Mutations in a minibinder against pectinesterase

The target was pectinesterase from Mesangiospermae: YAFNTNEFHPIAAAVGQGFILQDICIQNTAGPEKHQAVALRVGADMSLINRCRIDAYQDTLYAHSLRQFYRDCYVTGTVDFIFGNAAVVFQKCQLVPRKPGKNQKNMVTAQGRTDPNQATGTSIQFCDIIASPDLEPVKSEYKTYLGRPWKEYSRTVVMESYLGDLIDPAGWSEWSGDFALKTLYYGEYMNNGPGAGTGKRVKWPGYHIITNPAEAMPFTVAELIQGGSWLSSTGVTFVQGLVE

The starting binder was: MSREVRVRFRVSPDGVSKEVIRKDIPATVTYDEDDETVLIRVRAGDSNVVVTQPRTPKSVFVTLRD

Predicted structure:
Amino acid sequence: YAFNTNEFHPIAAAVGQGFILQDICIQNTAGPEKHQAVALRVGADMSLINRCRIDAYQDTLYAHSLRQFYRDCYVTGTVDFIFGNAAVVFQKCQLVPRKPGKNQKNMVTAQGRTDPNQATGTSIQFCDIIASPDLEPVKSEYKTYLGRPWKEYSRTVVMESYLGDLIDPAGWSEWSGDFALKTLYYGEYMNNGPGAGTGKRVKWPGYHIITNPAEAMPFTVAELIQGGSWLSSTGVTFVQGLVE
Amino acid sequence: MSREVRVRFRVSPDGVSKEVIRKDIPATVTYDEDDETVLIRVRAGDSNVVVTQPRTPKSVFVTLRD
């Protein structure tokens, strides 16, 4: 799948491999009423995005394909604001839902794995998921979910992260009816914060409360993106595995 | 060590300049600008990066590694 800058009109885009972006803000200023407004699209293998701010409303960050690592980033959005089918890990990022349009709901992720043999998934580790200043005073008026299944084998794990009180007790949202509820893999492991309680989460066959570290290990930098081999020489801090 | 191309694009009131910090692999490094935006392109082999930024004072670092 070749990148085409006209496909989602992204502000920044990369294909190929070895893309590194540091210390800039990438913003798509289209308001929530304009719907899809991609700020950054990454389809390059072994991509590193470090200390960047990525701002938009719907579809902010298109982690399209291949292996990617996001460190110390600030990512804002509303509907499906981290989506795509990369093998991607976010570490020490702030993932920040904004005030959406009327009748919209916030979805932090919409992972796009289509086949159980694809080695892709979205891993959120050591991150904060917190409301933006414009959402905070009205957060009870809008639902915010960790994710929903864009494709049949959607796969997302949130681990060792702080979840703010904006997260709906159900945690996750359906895409449409019972689509993907038996085939997705959504996991939560060792999270903290007022939104981290799992007692009222969805009852989907594909949803997992992870308590065994071995089950979380596949979503680490070492195992999901083999980051030890390509991140070490970047000078950027990363954690290969789990922390306790 | 990995081979790379690393470029800094500096946006200032007088215009945009580029500085090739490291170039271990063949690469095409270009930019276009108008009154409001800067379009940065870096291509090395099959890798291609396009970055559009508002024309405000800043530095943009782009790296491609093989």
């Amino acid at each position: 799948y070749a990148f085409n800058t006209n496909e989602f009109h992204p502000i920044a885009a990369a294909v190929g491999q070895g893309f590194i972006l540091q210390d800039i803000c990438i913003q798509n200023t289209a308001g929530p009423e304009k719907h899809q407004a991609v700020a950054l699209r990454v389809g390059a293998d072994m991509s590193l995005i470090n200390r960047c701010r990525i701002d938009a409303y719907q579809d902010t960050l298109y982690a399209h394909s291949l292996r990617q690592f996001y460190r110390d980033c600030y990512v804002t959005g509303t509907v499906d604001f981290i989506f795509g089918n990369a093998a991607v890990v976010f570490q020490k990022c702030q993932l920040v839902p904004r005030k959406p349009g009327k009748n919209q709901k916030n979805m932090v992720t919409a992972q796009g794995r289509t086949d159980p043999n694809q080695a892709t998934g979205t891993s959120i580790q050591f991150c904060d998921i917190i409301a933006s200043p414009d959402l905070e005073p009205v957060k009870s008026e809008y639902k915010t979910y960790l994710g929903r299944p864009w494709k049949e084998y959607s796969r997302t794990v949130v681990m060792e992260s702080y979840l703010g009180d904006l997260i709906d007790p159900a945690g996750w949202s359906e895409w449409s009816g019972d689509f993907a509820l038996k085939t997705l893999y959504y996991g939560e492991y060792m999270n903290n914060g007022p939104g981290a309680g799992t007692g009222k989460r969805v009852k989907w066959p594909g949803y997992h409360i992870i308590t065994n570290p071995a089950e979380a290990m596949p979503f680490t930098v070492a195992e999901l993106i083999q980051g030890g081999s390509w991140l070490s020489s970047t000078g950027v801090t990363f954690v290969q595995g789990l922390v306790e | 060590m990995s081979r790379e191309v690393r470029v800094r694009f500096r946006v200032s009131p007088d215009g945009v300049s580029k500085e090739v910090i490291r170039k271990d692999i063949p690469a095409t490094v270009t930019y276009d600008e108008d009154d409001e935006t800067v379009l940065i392109r870096v291509r090395a082999g099959d890798s291609n990066v396009v970055v559009t930024q508002p024309r405000t004072p800043k530095s943009v670092f782009v790296t491609l590694r093989d």

Every structure and every effect on binding described here was computed by a prediction model, and none was measured.

The first candidate, V50M with R65Q, was one to drop, predicted to bind worse than the start. Both positions lay in binder strands, Val50 in the fifth and Arg65 in the sixth. Neither design could be placed reliably on the target, so contacts could not explain the difference. The start remained the running best.

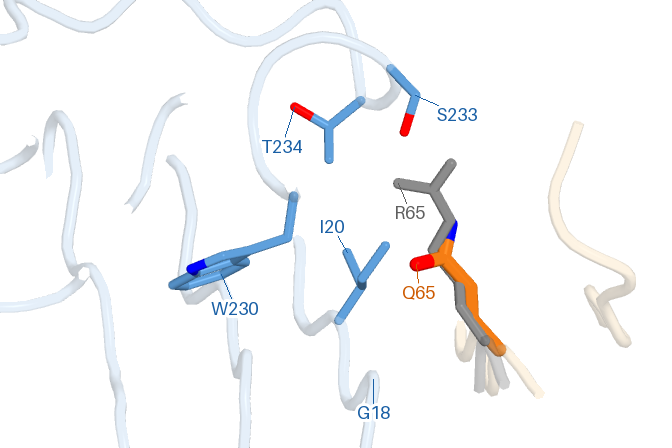
R65Q is shown near target Gly18, Ile20, Trp230 and Ser233, with the old side chain gray, the new one orange and target residues blue. In every panel, a dashed line is a polar contact in that particular model; some don't hold up in repeat predictions, and the text doesn't count them.

With N48K, there was reason to expect much stronger binding. The binder now took up a well-defined position, in which Lys48, on its fifth strand, made a backbone-to-backbone hydrogen bond with target Val15 and rested against that residue. Asparagine has the same backbone groups, so the advantage presumably came from lysine's side chain, a long hydrocarbon stem with a positive tip. This candidate became the running best.

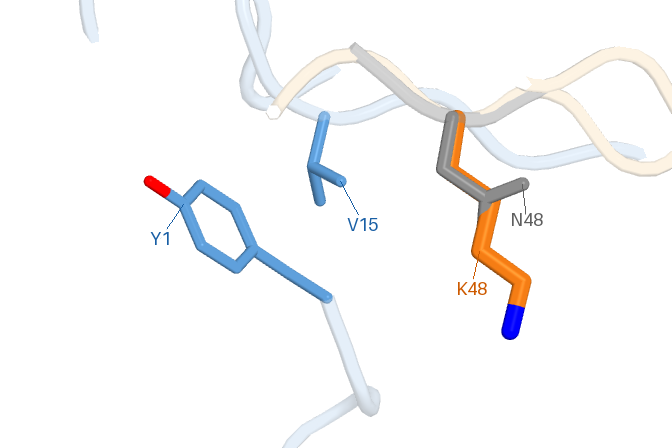
N48K is shown with target Tyr1 and Val15.

As I read the prediction, D46L was a loss for binding. Binder Asp46 sat in a loop and only grazed target Val15 and Gly16, and leucine did the same. A hydrophobic side chain pays off when it is buried, and this one apparently found little to bury itself against. Asp46 stayed.

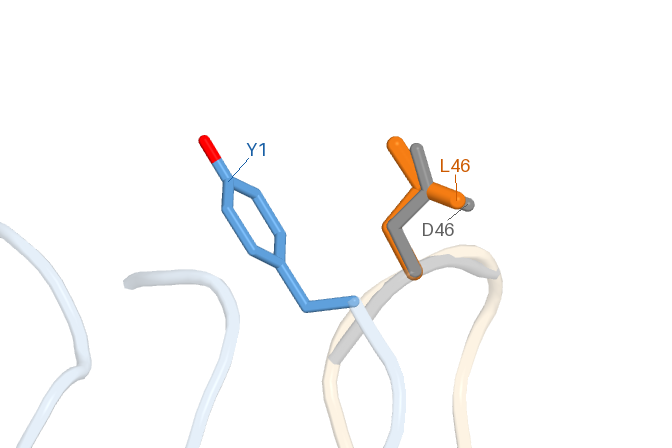
D46L is shown with target Tyr1.

The binder was next modified through K48Q, and its predicted affinity fell sharply. Lys48 had bonded to and leaned on target Val15, whereas the glutamine variant had no dependable placement. Glutamine is fairly long but neutral, which suggested that lysine's charge or extra reach mattered. Lys48 was retained.

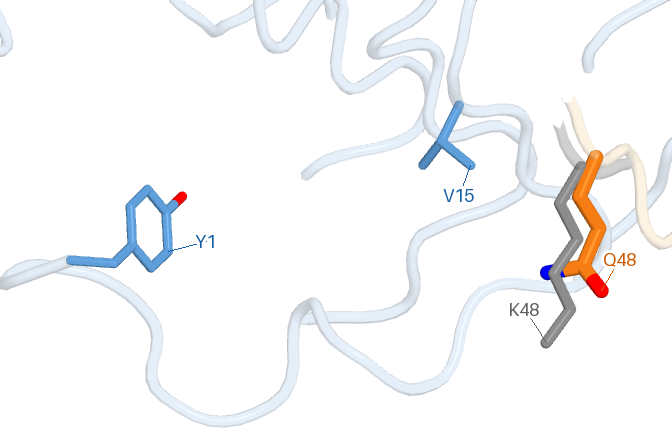
K48Q is shown with target Tyr1 and Val15.

With S47R, the modelled interaction suffered badly. Binder Ser47, in the fifth strand, had hydrogen-bonded to the backbone of target Gln17, and with arginine the model no longer settled on a complex. A small polar residue can approach a backbone closely, and arginine was probably too bulky to take its place. The mutation was discarded.

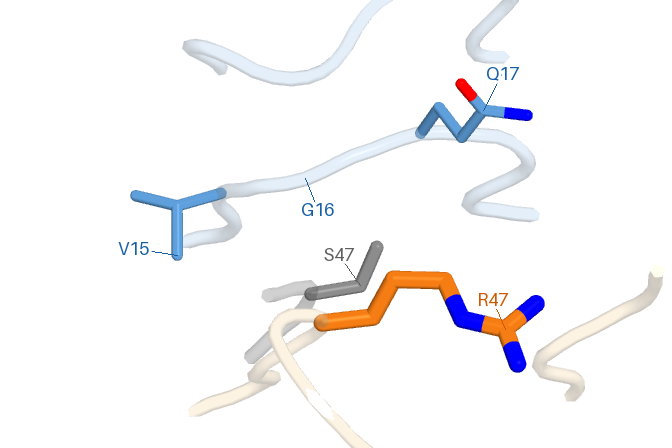
S47R is shown with target Val15, Gly16 and Gln17.

The model suggested that R65S left affinity far lower than before. In the running best, binder Arg65 paired its backbone with target Gly18, lay against Gly18 and Ile20, and hydrogen-bonded to Ser233 and the backbone of Trp230. The serine variant could not be positioned with confidence. Serine was likely too short to span these separate stretches of the target, and Arg65 stayed.

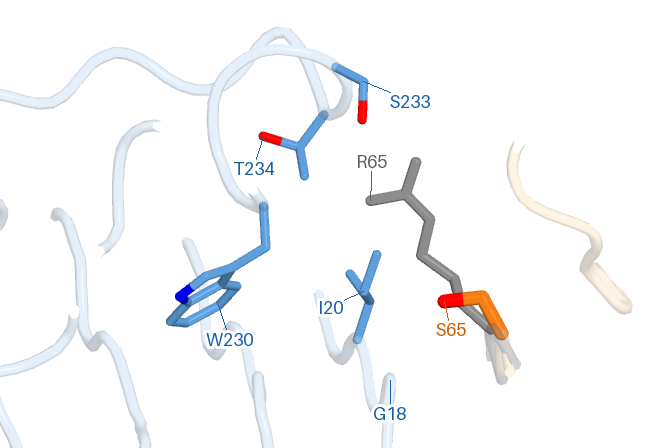
R65S is laid onto the earlier design's pose, beside target Gly18, Ile20, Trp230 and Ser233.

The V51N candidate was one to drop, with much worse predicted binding. Binder Val51 had nestled against target Ala12, and the variant's placement was uncertain. Valine favors strands and suits a small nonpolar neighbor. Asparagine is polar and a poorer strand former, and either property could have caused the loss.

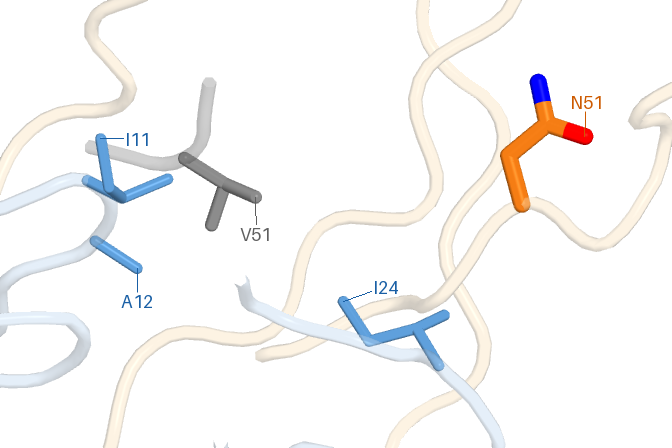
V51N is laid onto the earlier design's pose, beside target Ile11, Ala12 and Ile24.

For D46G with L64Q, there was reason to expect much weaker binding. Binder Asp46 had only brushed target Val15 and Gly16, while Leu64, on the sixth strand, had pressed against target Phe19. No reliable complex remained. A polar amide is a poorer partner than leucine for a greasy ring, and glycine can loosen a loop, but this candidate could not separate the two effects. Neither mutation was kept.

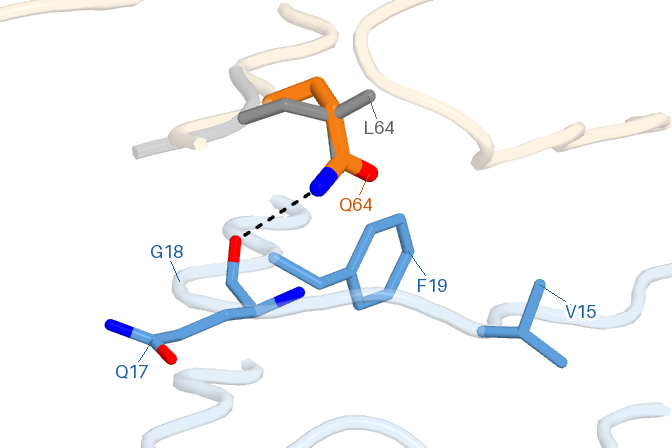
L64Q is shown with target Val15, Gln17, Gly18 and Phe19.

I read V50E with D66R as a predicted gain for binding. Binder Glu50 kept valine's contact with target Phe3 and its backbone pairing with Ala13. At the binder's end, Asp66 had made a backbone hydrogen bond to target Gln17, which Arg66 merely skimmed, while neighboring Arg65 gained a hydrogen bond to the backbone of target Ser233. That bond may have helped, but neither mutation could be credited alone. Both were carried into the new running best.

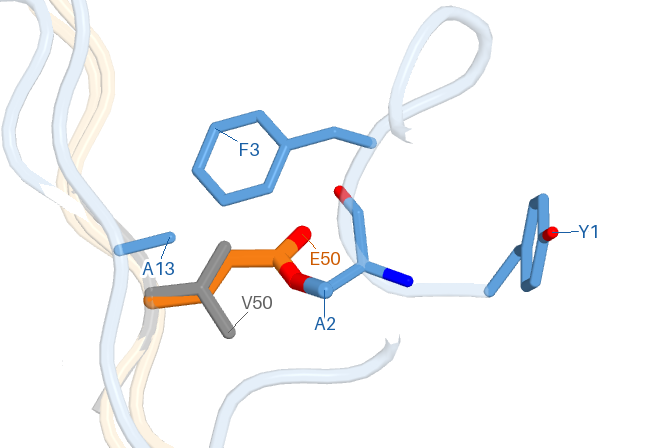
V50E is shown with target Tyr1, Ala2, Phe3 and Ala13.

When the binder was modified through K48E, its computed affinity fell steeply. Glu48 preserved the backbone bond to target Val15 but lost the packing against it. Elsewhere, binder Val49 gained contact with target Ala14, and binder Arg65 lost contact with target Ile20. Asparagine, glutamine and glutamate had now all fared far worse than lysine, pointing to a need for its long stem, its positive charge or both. Lys48 stayed.

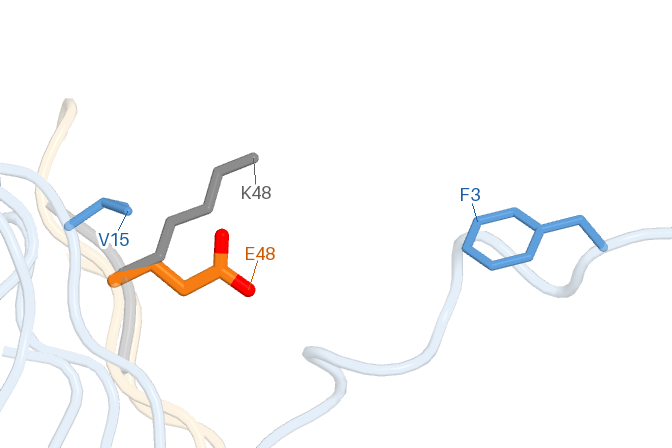
K48E is shown with target Phe3 and Val15.

With E50R and Q53R together, the predicted interaction suffered greatly. Binder Glu50 had engaged target Phe3 and Ala13, and binder Gln53 had lain against target Ile24 while hydrogen-bonding to the backbone of Cys25. The variant had no trustworthy placement. Two more large positive side chains on one strand may have brought crowding or repulsion, though either alone could have been responsible. Both were set aside.

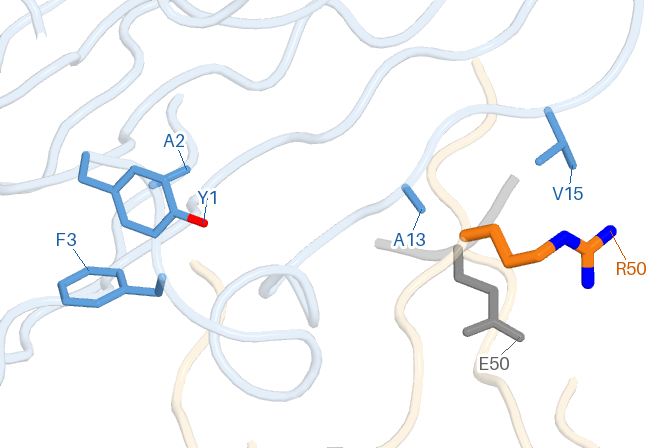
E50R is shown with target Tyr1, Phe3, Ala13 and Val15.

The model suggested that E50F left affinity higher than before. Binder Phe50 gave up the contact with target Phe3 and spread across Pro10, Ile11, Ala12 and Ala13, keeping the backbone bond to Ala13. Binder Val49 also gained contact with target Ala14, and binder Thr52 gained a hydrogen bond to the backbone of target Ile11. An aromatic ring plausibly suited this nonpolar stretch better than a carboxylate and helped seat the strand. This candidate became the running best.

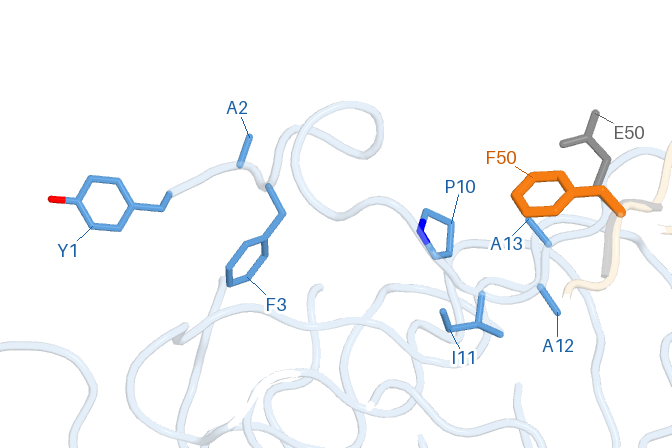
E50F is shown with target Phe3, Pro10, Ile11, Ala12 and Ala13.

The T52M candidate was dropped, as it was predicted to bind far worse. Binder Thr52 had paired backbones with target Ile11, made a further hydrogen bond to that backbone and sat snugly against the residue. With methionine, the binder's position became uncertain. Methionine lacks both threonine's hydroxyl and its strand-favoring branched shape, which may explain the loss.

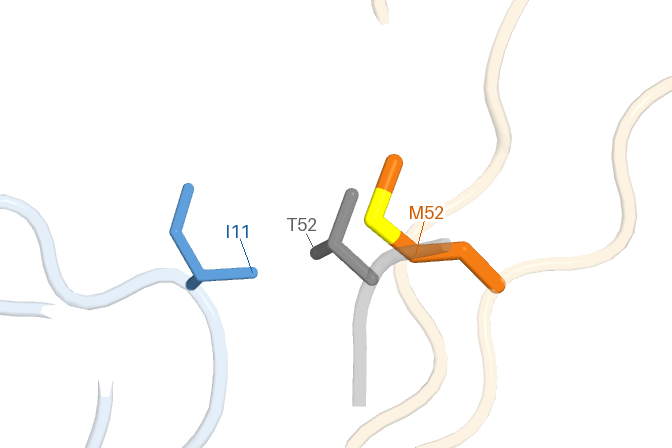
T52M is laid onto the earlier design's pose, beside target Ile11.

There was reason to expect that T63I with R65N made binding much weaker. Binder Thr63 had touched target Ile20 and paired with its backbone, while binder Arg65 had linked target Gly18, Ile20 and Ser233. The model found no convincing arrangement for the variant. Shortening residue 65 echoed R65S, although isoleucine could also have contributed. The running best was unchanged.

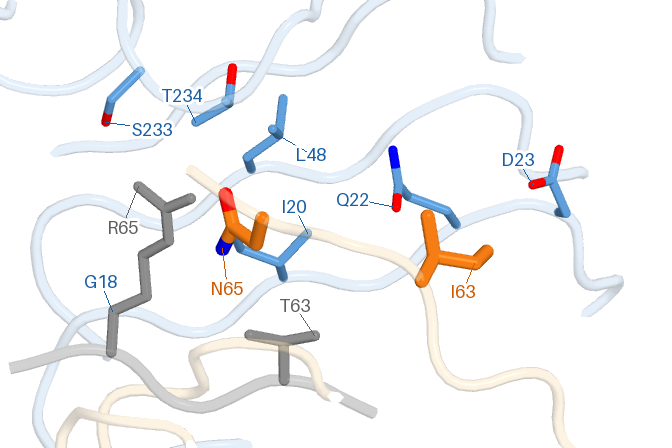
R65N and T63I are laid onto the earlier design's pose, beside target Gly18, Ile20, Gln22 and Ser233.

To my eye, S47N with T63V was a large loss for predicted binding. Binder Ser47 had bonded to the backbone of target Gln17, and binder Thr63 had paired with target Ile20, but the variant could not be placed securely. Valine keeps threonine's shape without its hydroxyl, and asparagine replaces serine's hydroxyl with a larger amide. Either change might have mattered, and neither was kept.

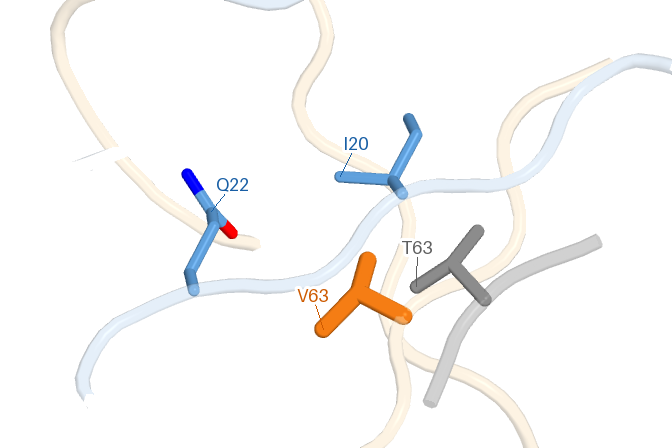
T63V is laid onto the earlier design's pose, beside target Ile20 and Gln22.

The binder was then modified through D46G alone, and its expected affinity fell sharply. Asp46 had made only glancing contact with target Val15 and Gly16, so the contacts did not explain why a well-defined complex vanished. Aspartate may have shaped the loop or supplied a useful charge, as neither glycine nor leucine did. The result also meant that the earlier loss with D46G and L64Q could not be pinned on L64Q. Asp46 stayed.

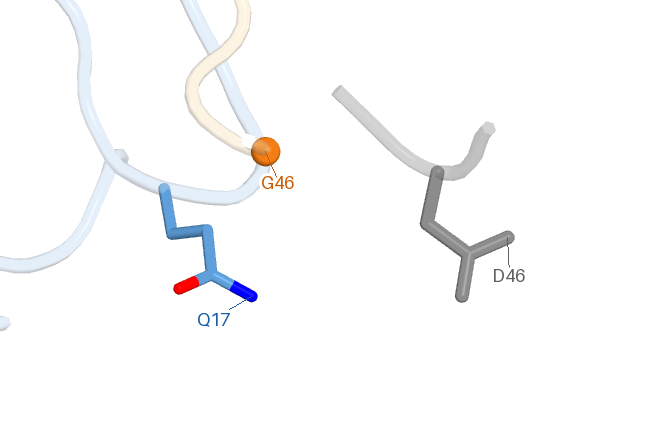
D46G is laid onto the earlier design's pose, beside target Gln17.

The model suggested that V51R left affinity far lower than before. Binder Val51 had fitted against target Ala12, and the arginine variant had no reliable position. Together with V51N, this implied a preference for a compact nonpolar residue over a polar or charged one. Val51 was retained.

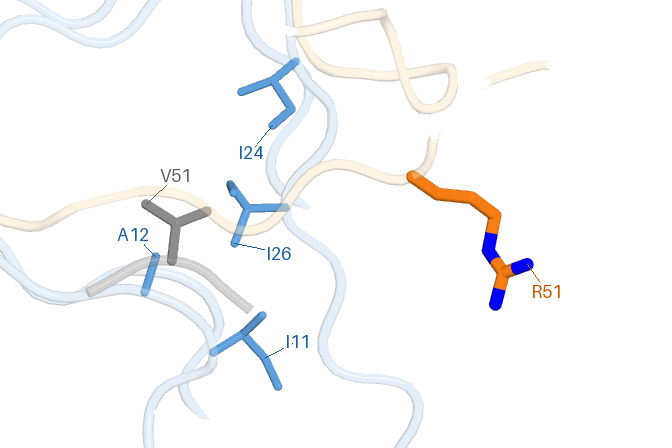
V51R is laid onto the earlier design's pose, beside target Ile11, Ala12, Ile24 and Ile26.

The best design overall was the E50F candidate, which differed from the start by N48K, V50F and D66R. It had a confidently modelled interface and was predicted to bind far better than the start.

Its sequence was: MSREVRVRFRVSPDGVSKEVIRKDIPATVTYDEDDETVLIRVRAGDSKVFVTQPRTPKSVFVTLRR

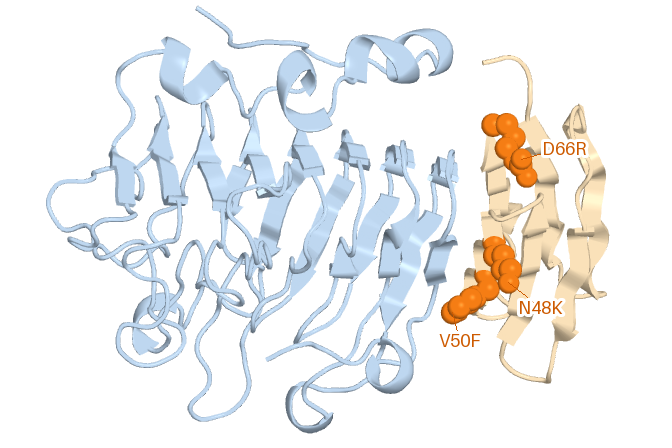
The final complex is shown with the target pale blue, the binder pale orange and the side chains that differ from the start as orange spheres.

The predictions favored a binder that laid two strands along the target's backbone. Binder Lys48, Phe50 and Thr52 paired with target Val15, Ala13 and Ile11, while binder Thr63 and Arg65 paired with target Ile20 and Gly18. On that frame, they favored long positive side chains at binder positions 48 and 65, an aromatic ring at 50, a compact nonpolar residue at 51, and small hydroxyl-bearing residues at 47 and 52. Binder Val49 and Leu64 covered target Phe19, binder Gln53 and Val60 met target Ile24, and binder Arg66 rested on target Gln17, although no single mutation tested these positions or Thr63.

The predictions disfavored shorter, neutral replacements at binder positions 48 and 65, a negative charge at 48, polarity at 51, and long side chains at 47 or 52. They also favored keeping aspartate over leucine or glycine at loop position 46, even though it hardly reached the target.